Antibody Fv design against a Turicibacter sanguinis DUF960 family protein

Target sequence: MKRYLTSGVNEKVPIQIQLFCWNEYDKCNQNQESDYLHIFRIEAIQEVVGYKLNIIHEQEQPLYSCSHQINWNSLIDVDKIYIIKQDDYEIMLLAEEY

Starting Fv (VH and VL): VH: EVQLVESGGGLVQPGGSLRLSCAASGFTNYARVMHWVRQAPGKGLEWVASINTLVGRTSYADSVKGRFTISADTSKNTAYLQMNSLRAEDTAVYYCARRPRPSSSSDLFRLYWGQGTLVTVSS VL: DIQMTQSPSSLSASVGDRVTITCRASQSIFGDVAWYQQKPGKAPKLLIYSASNLDSGVPSRFSGSRSGTDFTLTISSLQPEDFATYYCQQLRLSRMTLTFGQGTKVEIK

Predicted starting complex, target first:
């Protein structure tokens, strides 16, 4: 299975967030019935010191949602990432690229 | 400026065929998802078919499965609806709808519509 | 599959009234709802997308909200030009299905 990412993901999504989303996608595929479209919503939560990111992994069918918080210390200009599963490849893209 | 223009509507007898086109201008490589929606006279909006050229998928309402085929030519920025075995209940204004070029993820759910093309199926 | 149940089917109200139209999805959805206004002989016009975002040029008297599977369009002070039929619409991204509510005809007295 070949994995790709778009130039938009490469430009805007920090590698740590990319790896986190791939890891959650992999866990989902191993543990339950999986859709071809996986949605990762990213919400910044301002803290007294620094930030947290709330990353919500969703799929529409079967219905699945799981939230994760991670500590984060920079601005992020991305609020939604998709992973699309095809027969012989997987691709990560920004939602606006879909 | 984004424009959608439907064409190919007209009067046709039951059992006949028509091919609708939806030409887009002001869109570029972002015409990945296109929809056909119809409205019978005096009735509500009814989804007909959708195509997603990014993932190579189509979907159809049960009322048209096996009779209608949606397709797209991305090089011409145009979607088509081939309608076969037409019935009187297919009489409607047919709209195409698609999103503008998104600038944010919430823009994926903004749909703009053409003005429609009338299909009349009667003897 | 998702069904959108829109209510009421029609209503009559006076200029200046607050009008509320609701849609209920038959199951939990992650996507949001769009709201359209349609006047006789015209194509539907987008008012609200992603449950609460006003489309460009839409008057601020229109607003949308979500609570679980319940979606609401509100017109804070009805104007004469708001006579129309209103539709909610849901899009399932992976299945690529659009689902419309049955419509609400708003009549101004």
């Amino acid at each position: 299975m070949k994995r790709y990412l778009t130039s938009g993901v490469n430009e805007k999504v920090p590698i740590q967030i990319q790896l986190f989303c791939w890891n959650e996608y992999d866990k989902c595929n191993q543990n339950q019935e999986s859709d071809y479209l996986h949605i990762f919503r990213i919400e910044a939560i301002q803290e007294v010191v620094g930030y947290k990111l709330n990353i919500i992994h969703e799929q529409e069918q079967p219905l699945y949602s799981c939230s994760h918080q991670i500590n984060w210390n920079s601005l992020i200009d991305v609020d939604k990432i998709y992973i699309i599963k095809q027969d012989d490849y997987e691709i990560m893209l920004l939602a606006e690229e879909y | 400026e984004v424009q959608l223009v439907e064409s190919g509507g007209g009067l046709v007898q039951p059992g006949g065929s028509l091919r609708l086109s939806c030409a887009a201008s002001g869109f570029t490589n972002y015409a990945r998802v296109m929809h056909w929606v119809r409205q019978a006279p005096g009735k509500g909006l009814e989804w007909v078919a959708s195509i997603n050229t990014l993932v190579g998928r189509t979907s159809y309402a049960d009322s048209v499965k096996g009779r209608f085929t949606i397709s797209a030519d991305t090089s011409k920025n145009t979607a088509y609806l081939q309608m076969n075995s037409l019935r009187a209940e297919d009489t409607a204004v047919y709209y195409c709808a698609r999103r503008p070029r998104p600038s944010s993820s919430s823009d994926l759910f903004r749909l703009y519509w053409g003005q429609g093309t009338l299909v009349t199926v009667s003897s | 599959d998702i069904q959108m149940t829109q209510s009421p089917s029609s209503l009559s109200a006076s200029v200046g009234d607050r009008v509320t139209i609701t849609c209920r999805a038959s199951q939990s959805i992650f996507g949001d709802v769009a709201w359209y206004q349609q006047k006789p002989g015209k194509a539907p016009k987008l008012l609200i997308y992603s449950a609460s975002n006003l489309d460009s040029g839409v008057p601020s008297r229109f607003s949308g909200s979500r609570s679980g599977t319940d979606f609401t369009l509100t017109i804070s002070s009805l104007q004469p030009e708001d006579f129309a039929t209103y539709y909610c619409q849901q899009l399932r991204l992976s299945r690529m299905t659009l689902t419309f509510g049955q419509g609400t005809k708003v009549e101004i007295k």

The site on this DUF960 protein has two main parts. VL faces an acidic stretch from Glu58 to Gln61, with Asp35 and Leu37 nearby. VH surrounds the target's last residue, Tyr98, and reaches the helix before it and the strand carrying Tyr82 and Ile84. Binder residues are marked VH or VL and numbered sequentially along each chain; unmarked residues belong to the target. All structures and outcomes here are computed predictions, and none comes from an experiment.

Mutant 1 is VH S105K + VH L108M + VL F30W. VH Ser105 hydrogen-bonds to Asp79, VH Leu108 touches Tyr82 and Ala95, and VL Phe30 covers Glu58 to Glu60, Leu63 and Ser65. The mutant ranks worse than the start. VH Lys105 touches Asp79 without the hydrogen bond, VH Met108 trades Ala95 for Tyr98, and VL Trp30 bonds to Glu58 but leaves Gln59, Leu63 and Ser65. Any of these could explain the loss.

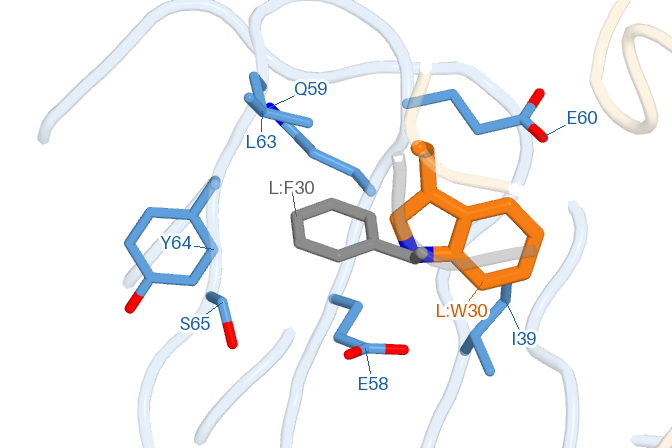
VL F30W, with the old side chain gray, the new one orange, and target residues including Ile39, Glu58 and Glu60 blue. In every panel, a dashed line is a polar contact in that particular model; some don't hold up in repeat predictions, and the text doesn't count them.

Mutant 2, VL F30Y, adds a hydroxyl to the ring lying across Glu58 to Glu60 and Leu63. The predicted loss is large. No reliable pose emerges, so crowding by the hydroxyl is only a possible explanation.

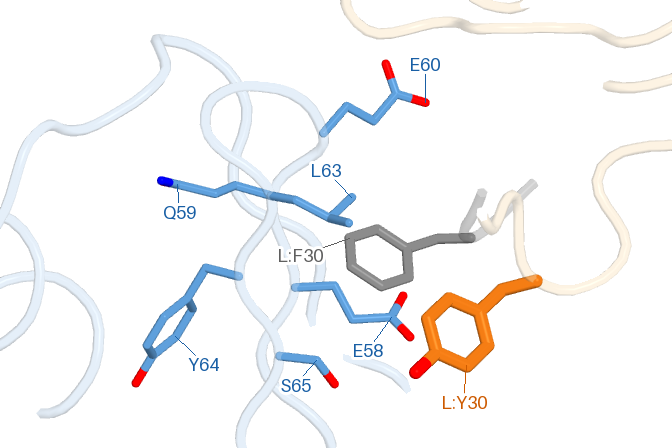
VL F30Y, overlaid on the earlier design's pose, beside Glu58, Glu60 and Leu63.

Mutant 3, VL R92L, replaces an arginine hydrogen-bonded to Gln61 and the Glu60 backbone. Predicted binding is essentially unchanged, and the starting design is kept. Leucine rests against the same residues, suggesting that nonpolar contact can substitute for those bonds.

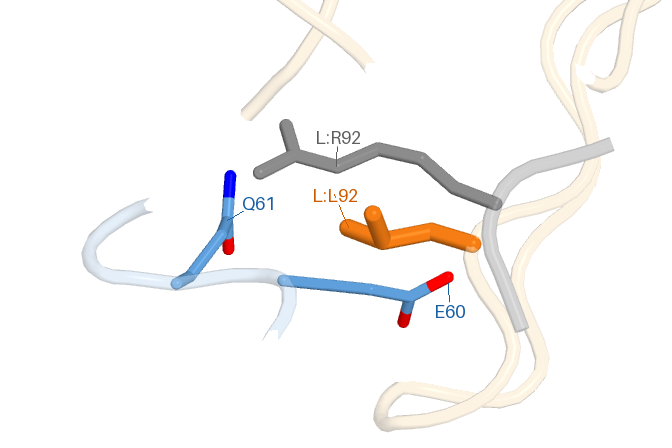
VL R92L beside Glu60 and Gln61.

Mutant 4 is VH L108I + VL F30S + VL L93I. The old side chains touch Tyr82 and Ala95, the acidic stretch, and Leu37, respectively. It ranks about level with the start and is set aside. VH Ile108 trades Tyr82 for Glu96, VL Ser30 only grazes Glu58 and Glu60, and VL Ile93 adds Tyr82 and Tyr98. Gains and losses may cancel.

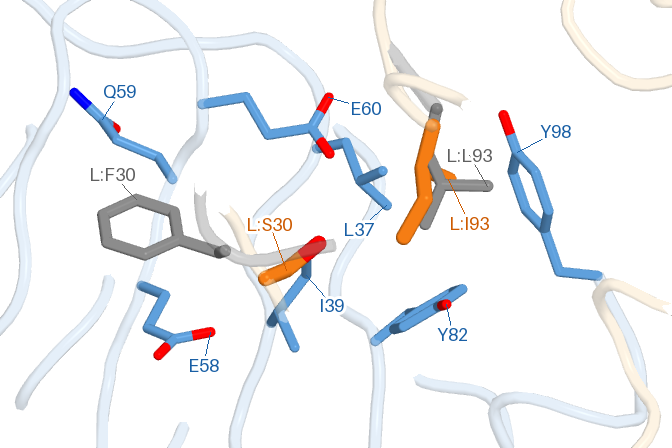
VL L93I and VL F30S with Leu37, Glu58, Glu60, Tyr82 and Tyr98.

Mutant 5, VH R32G, removes a side chain that lies against Tyr98. The modelled interface deteriorates. Glycine makes no lasting contact, and its flexibility may also loosen CDR-H1.

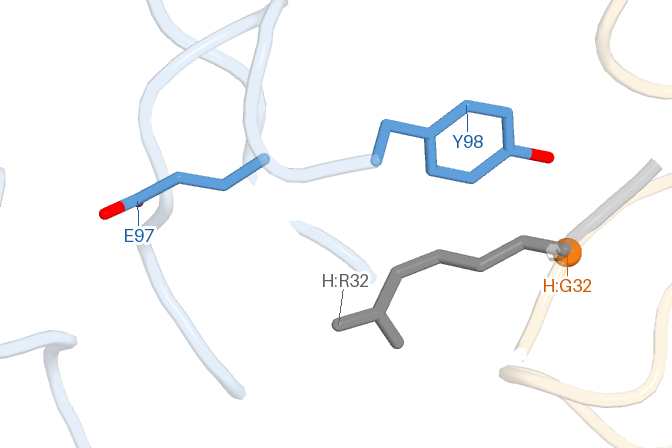
VH R32G near Glu97 and Tyr98.

Mutant 6, VL F30L, puts a branched aliphatic side chain in place of the ring on the acidic stretch. Predicted binding is improved, and this becomes the best design so far. Leucine keeps Glu58 to Glu60 and Leu63, giving up Ser65. Elsewhere, the VL Leu93 backbone gains a hydrogen bond to Tyr98, which now meets VH Val33 in place of VH Asn52 and VH Leu54. A smaller hydrophobic group may let the Fv settle more comfortably.

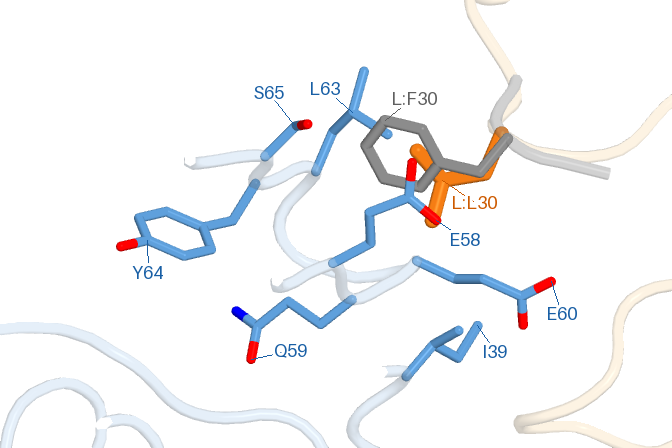
VL F30L among Glu58, Gln59, Glu60, Leu63 and Ser65.

Mutant 7 is VH V33F + VH P102K + VL S94F. VH Val33 touches Tyr98, VH Pro102 touches Glu96, and VL Ser94 sits against Leu37 and hydrogen-bonds to Glu60. It is far inferior by the score, and the complex cannot be modelled with confidence. Added bulk, the missing hydroxyl or a less rigid CDR-H3 could each be responsible.

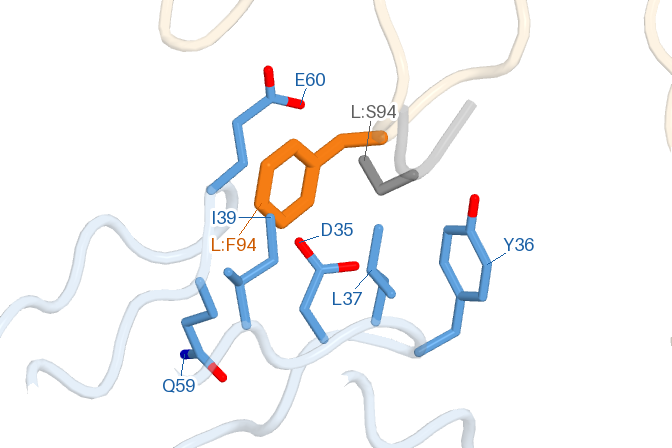
VL S94F with Asp35, Tyr36, Leu37 and Glu60.

Mutant 8, VH A31N, alters a residue with no persistent target contact. Predicted binding is sharply reduced. Asparagine makes no such contact either, so the contacts do not explain the result.

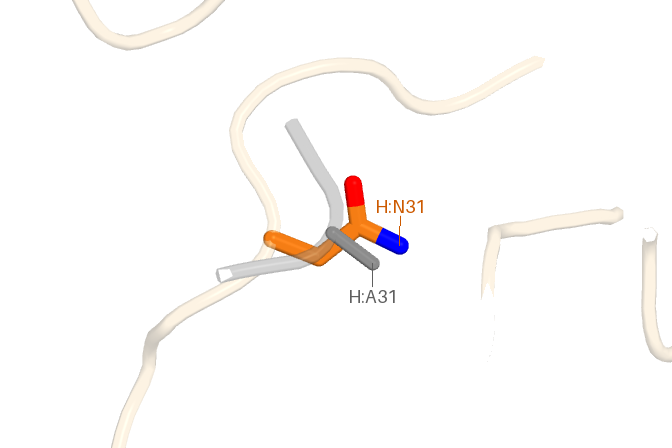
VH A31N, with no target residue near enough to show.

Mutant 9 is VL L93H, where leucine touches Leu37 and bonds through its backbone to Glu60 and Tyr98. The result is a predicted loss. Histidine touches Leu37 and Tyr98, but the backbone bond to Tyr98 disappears. A polar ring probably suits this hydrophobic spot less well than an aliphatic side chain.

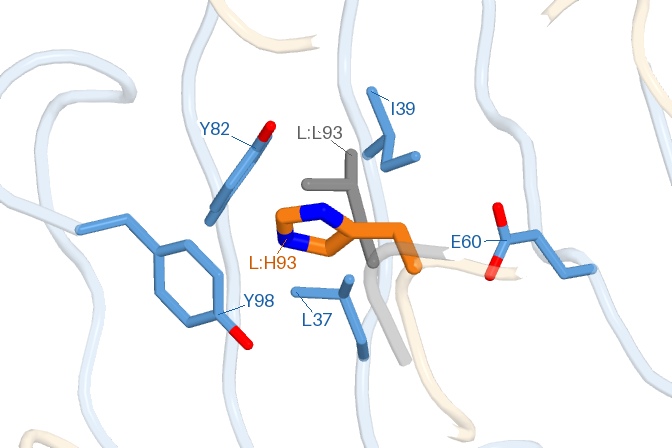
VL L93H with Leu37, Glu60, Tyr82 and Tyr98.

Mutant 10 is VH N29F + VH N52V + VH D107K. Of the old residues, only VH Asn52 reaches the target, brushing Tyr98. The ranking hardly moves, and the mutations are not kept. VH Val52 sits against Tyr98, a possible gain offset by VH Val55 losing Ile84 and its backbone bond to Gln86.

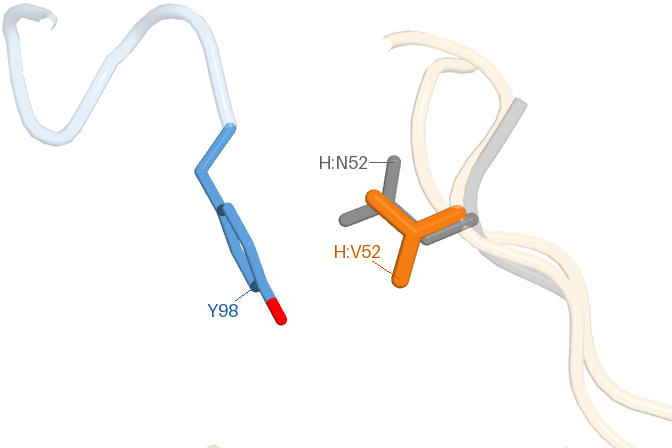
VH N52V next to Tyr98.

Mutant 11, VL L30W, enlarges the residue touching Glu58 to Glu60 and Leu63. It ranks far worse than the best design so far and yields no dependable pose. The indole is probably too bulky, in keeping with mutants 1 and 2.

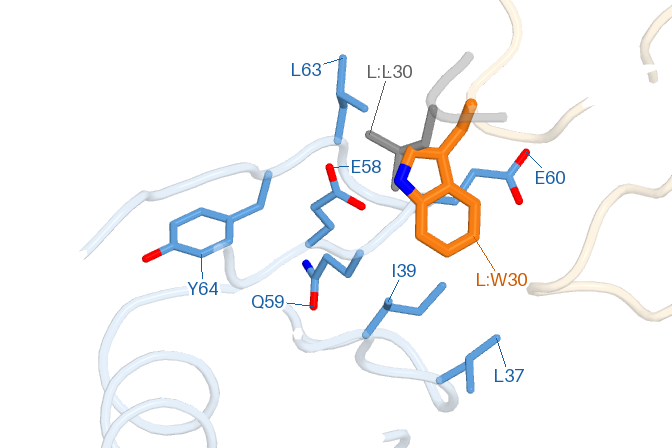
VL L30W with Ile39, Glu58, Glu60 and Leu63.

Mutant 12 is VH N52A + VH L54F + VH D107K. VH Asn52 brushes Tyr98, VH Leu54 skims the target's Leu93 and Glu97, and VH Asp107 has no stable contact. The modelled interface improves, and all three mutations are carried forward. VH Ala52 meets Tyr98, and VH Phe54 lies on the target's Ile91 and Leu93, a hydrophobic strand surface that plausibly suits the larger ring. VH Lys107 has no stable contact, though its charge may complement the acidic target. The contributions cannot be separated.

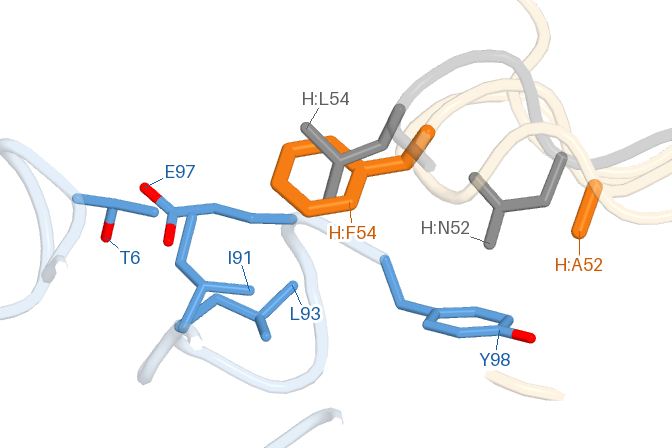
VH L54F and VH N52A with the target's Ile91, Leu93 and Tyr98.

Mutant 13 is VH N29F alone, at a position that does not engage the target. There is no clear predicted gain or loss, and asparagine is retained. Some contacts shift elsewhere, but phenylalanine also stays off the target, which probably explains the tie.

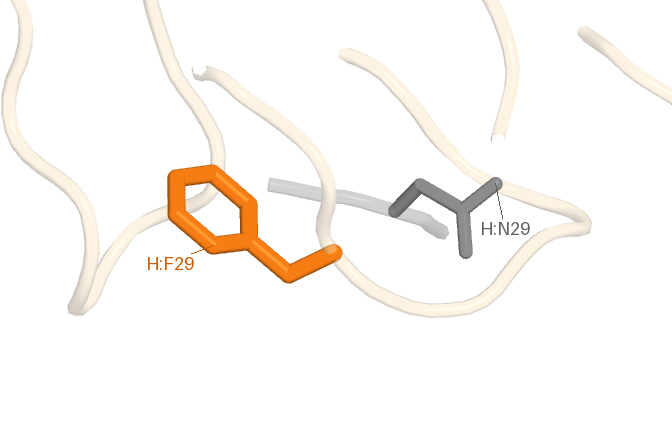
VH N29F, with no target residue within drawing range.

Mutant 14 is VH R32N + VH A52V + VL R92L. VH Arg32 bonds to the Glu97 backbone and, like VH Ala52, touches Tyr98; VL Arg92 bonds to Gln61 and the Glu60 backbone. Superior by the score, it becomes the best design so far. VH Asn32 only skims Glu96 to Tyr98, VH Val52 rests on Tyr98, and VL Leu92 lies against Glu60 and Gln61. Valine may fill the space beside Tyr98 better, but it and VL Leu92 each appeared in a neutral mutant earlier, so the gain may depend on the combination.

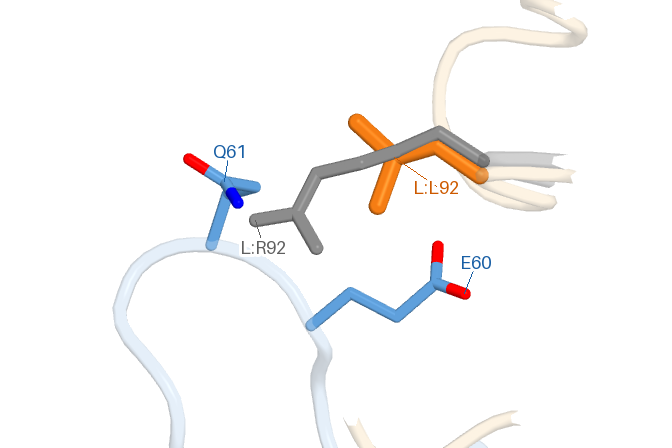
VL R92L with the target's Glu60 and Gln61.

Mutant 15 is VH N29F + VH V33G + VH F54L. VH Asn29 is off the target, VH Val33 grazes Tyr98, and VH Phe54 spans the target's Thr6, Ile84, Ile91, Leu93 and Tyr98. The modelled interface deteriorates greatly. VH Phe29 and VH Gly33 make no lasting contact, and VH Leu54 only just reaches the target's Leu93 and Glu97. Losing the ring is a likely cause, although glycine may also unsettle CDR-H1.

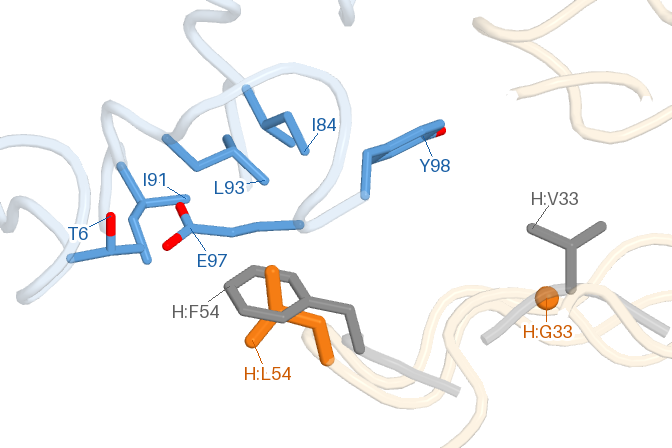
VH F54L and VH V33G with the target's Thr6, Ile84, Ile91, Leu93 and Tyr98.

The best design overall is mutant 14, which ranks far better than the start. It carries VH R32N + VH N52V + VH L54F + VH D107K + VL F30L + VL R92L, and its interface is predicted with confidence.

Final Fv: VH: EVQLVESGGGLVQPGGSLRLSCAASGFTNYANVMHWVRQAPGKGLEWVASIVTFVGRTSYADSVKGRFTISADTSKNTAYLQMNSLRAEDTAVYYCARRPRPSSSSKLFRLYWGQGTLVTVSS VL: DIQMTQSPSSLSASVGDRVTITCRASQSILGDVAWYQQKPGKAPKLLIYSASNLDSGVPSRFSGSRSGTDFTLTISSLQPEDFATYYCQQLLLSRMTLTFGQGTKVEIK

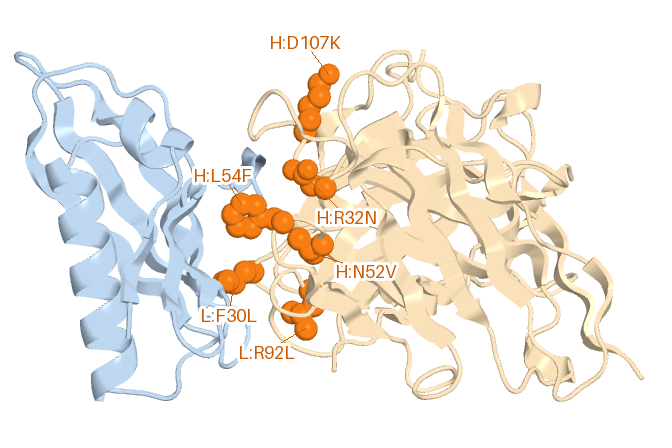
The final complex, with the target pale blue, the binder pale orange, and side chains that differ from the start as orange spheres.

Although the site is acidic, the predictions favor well-fitted hydrophobic side chains at several key positions. In VH, they favor phenylalanine at 54 over the target's Ile84, Ile91 and Leu93, and a small nonpolar residue at 52 against Tyr98, though neither was changed alone. In VL, they favor leucine at 30 along Glu58 to Glu60 and Leu63, and an aliphatic residue at 93 against Leu37, Tyr82 and Tyr98. VL position 92 accepts leucine or arginine.

The favored design also holds polar contacts from VL Ser94 to Asp35 and Glu60, VL Arg95 to Asp35, VH Ser105 to Asp79, and VH Arg99 to the Tyr98 backbone, while VH Pro102 and VH Leu108 rest on the helix. The predictions argue against tyrosine or tryptophan at VL 30, histidine at VL 93, asparagine at VH 31, glycine at VH 32, and the combination VH V33F + VH P102K + VL S94F.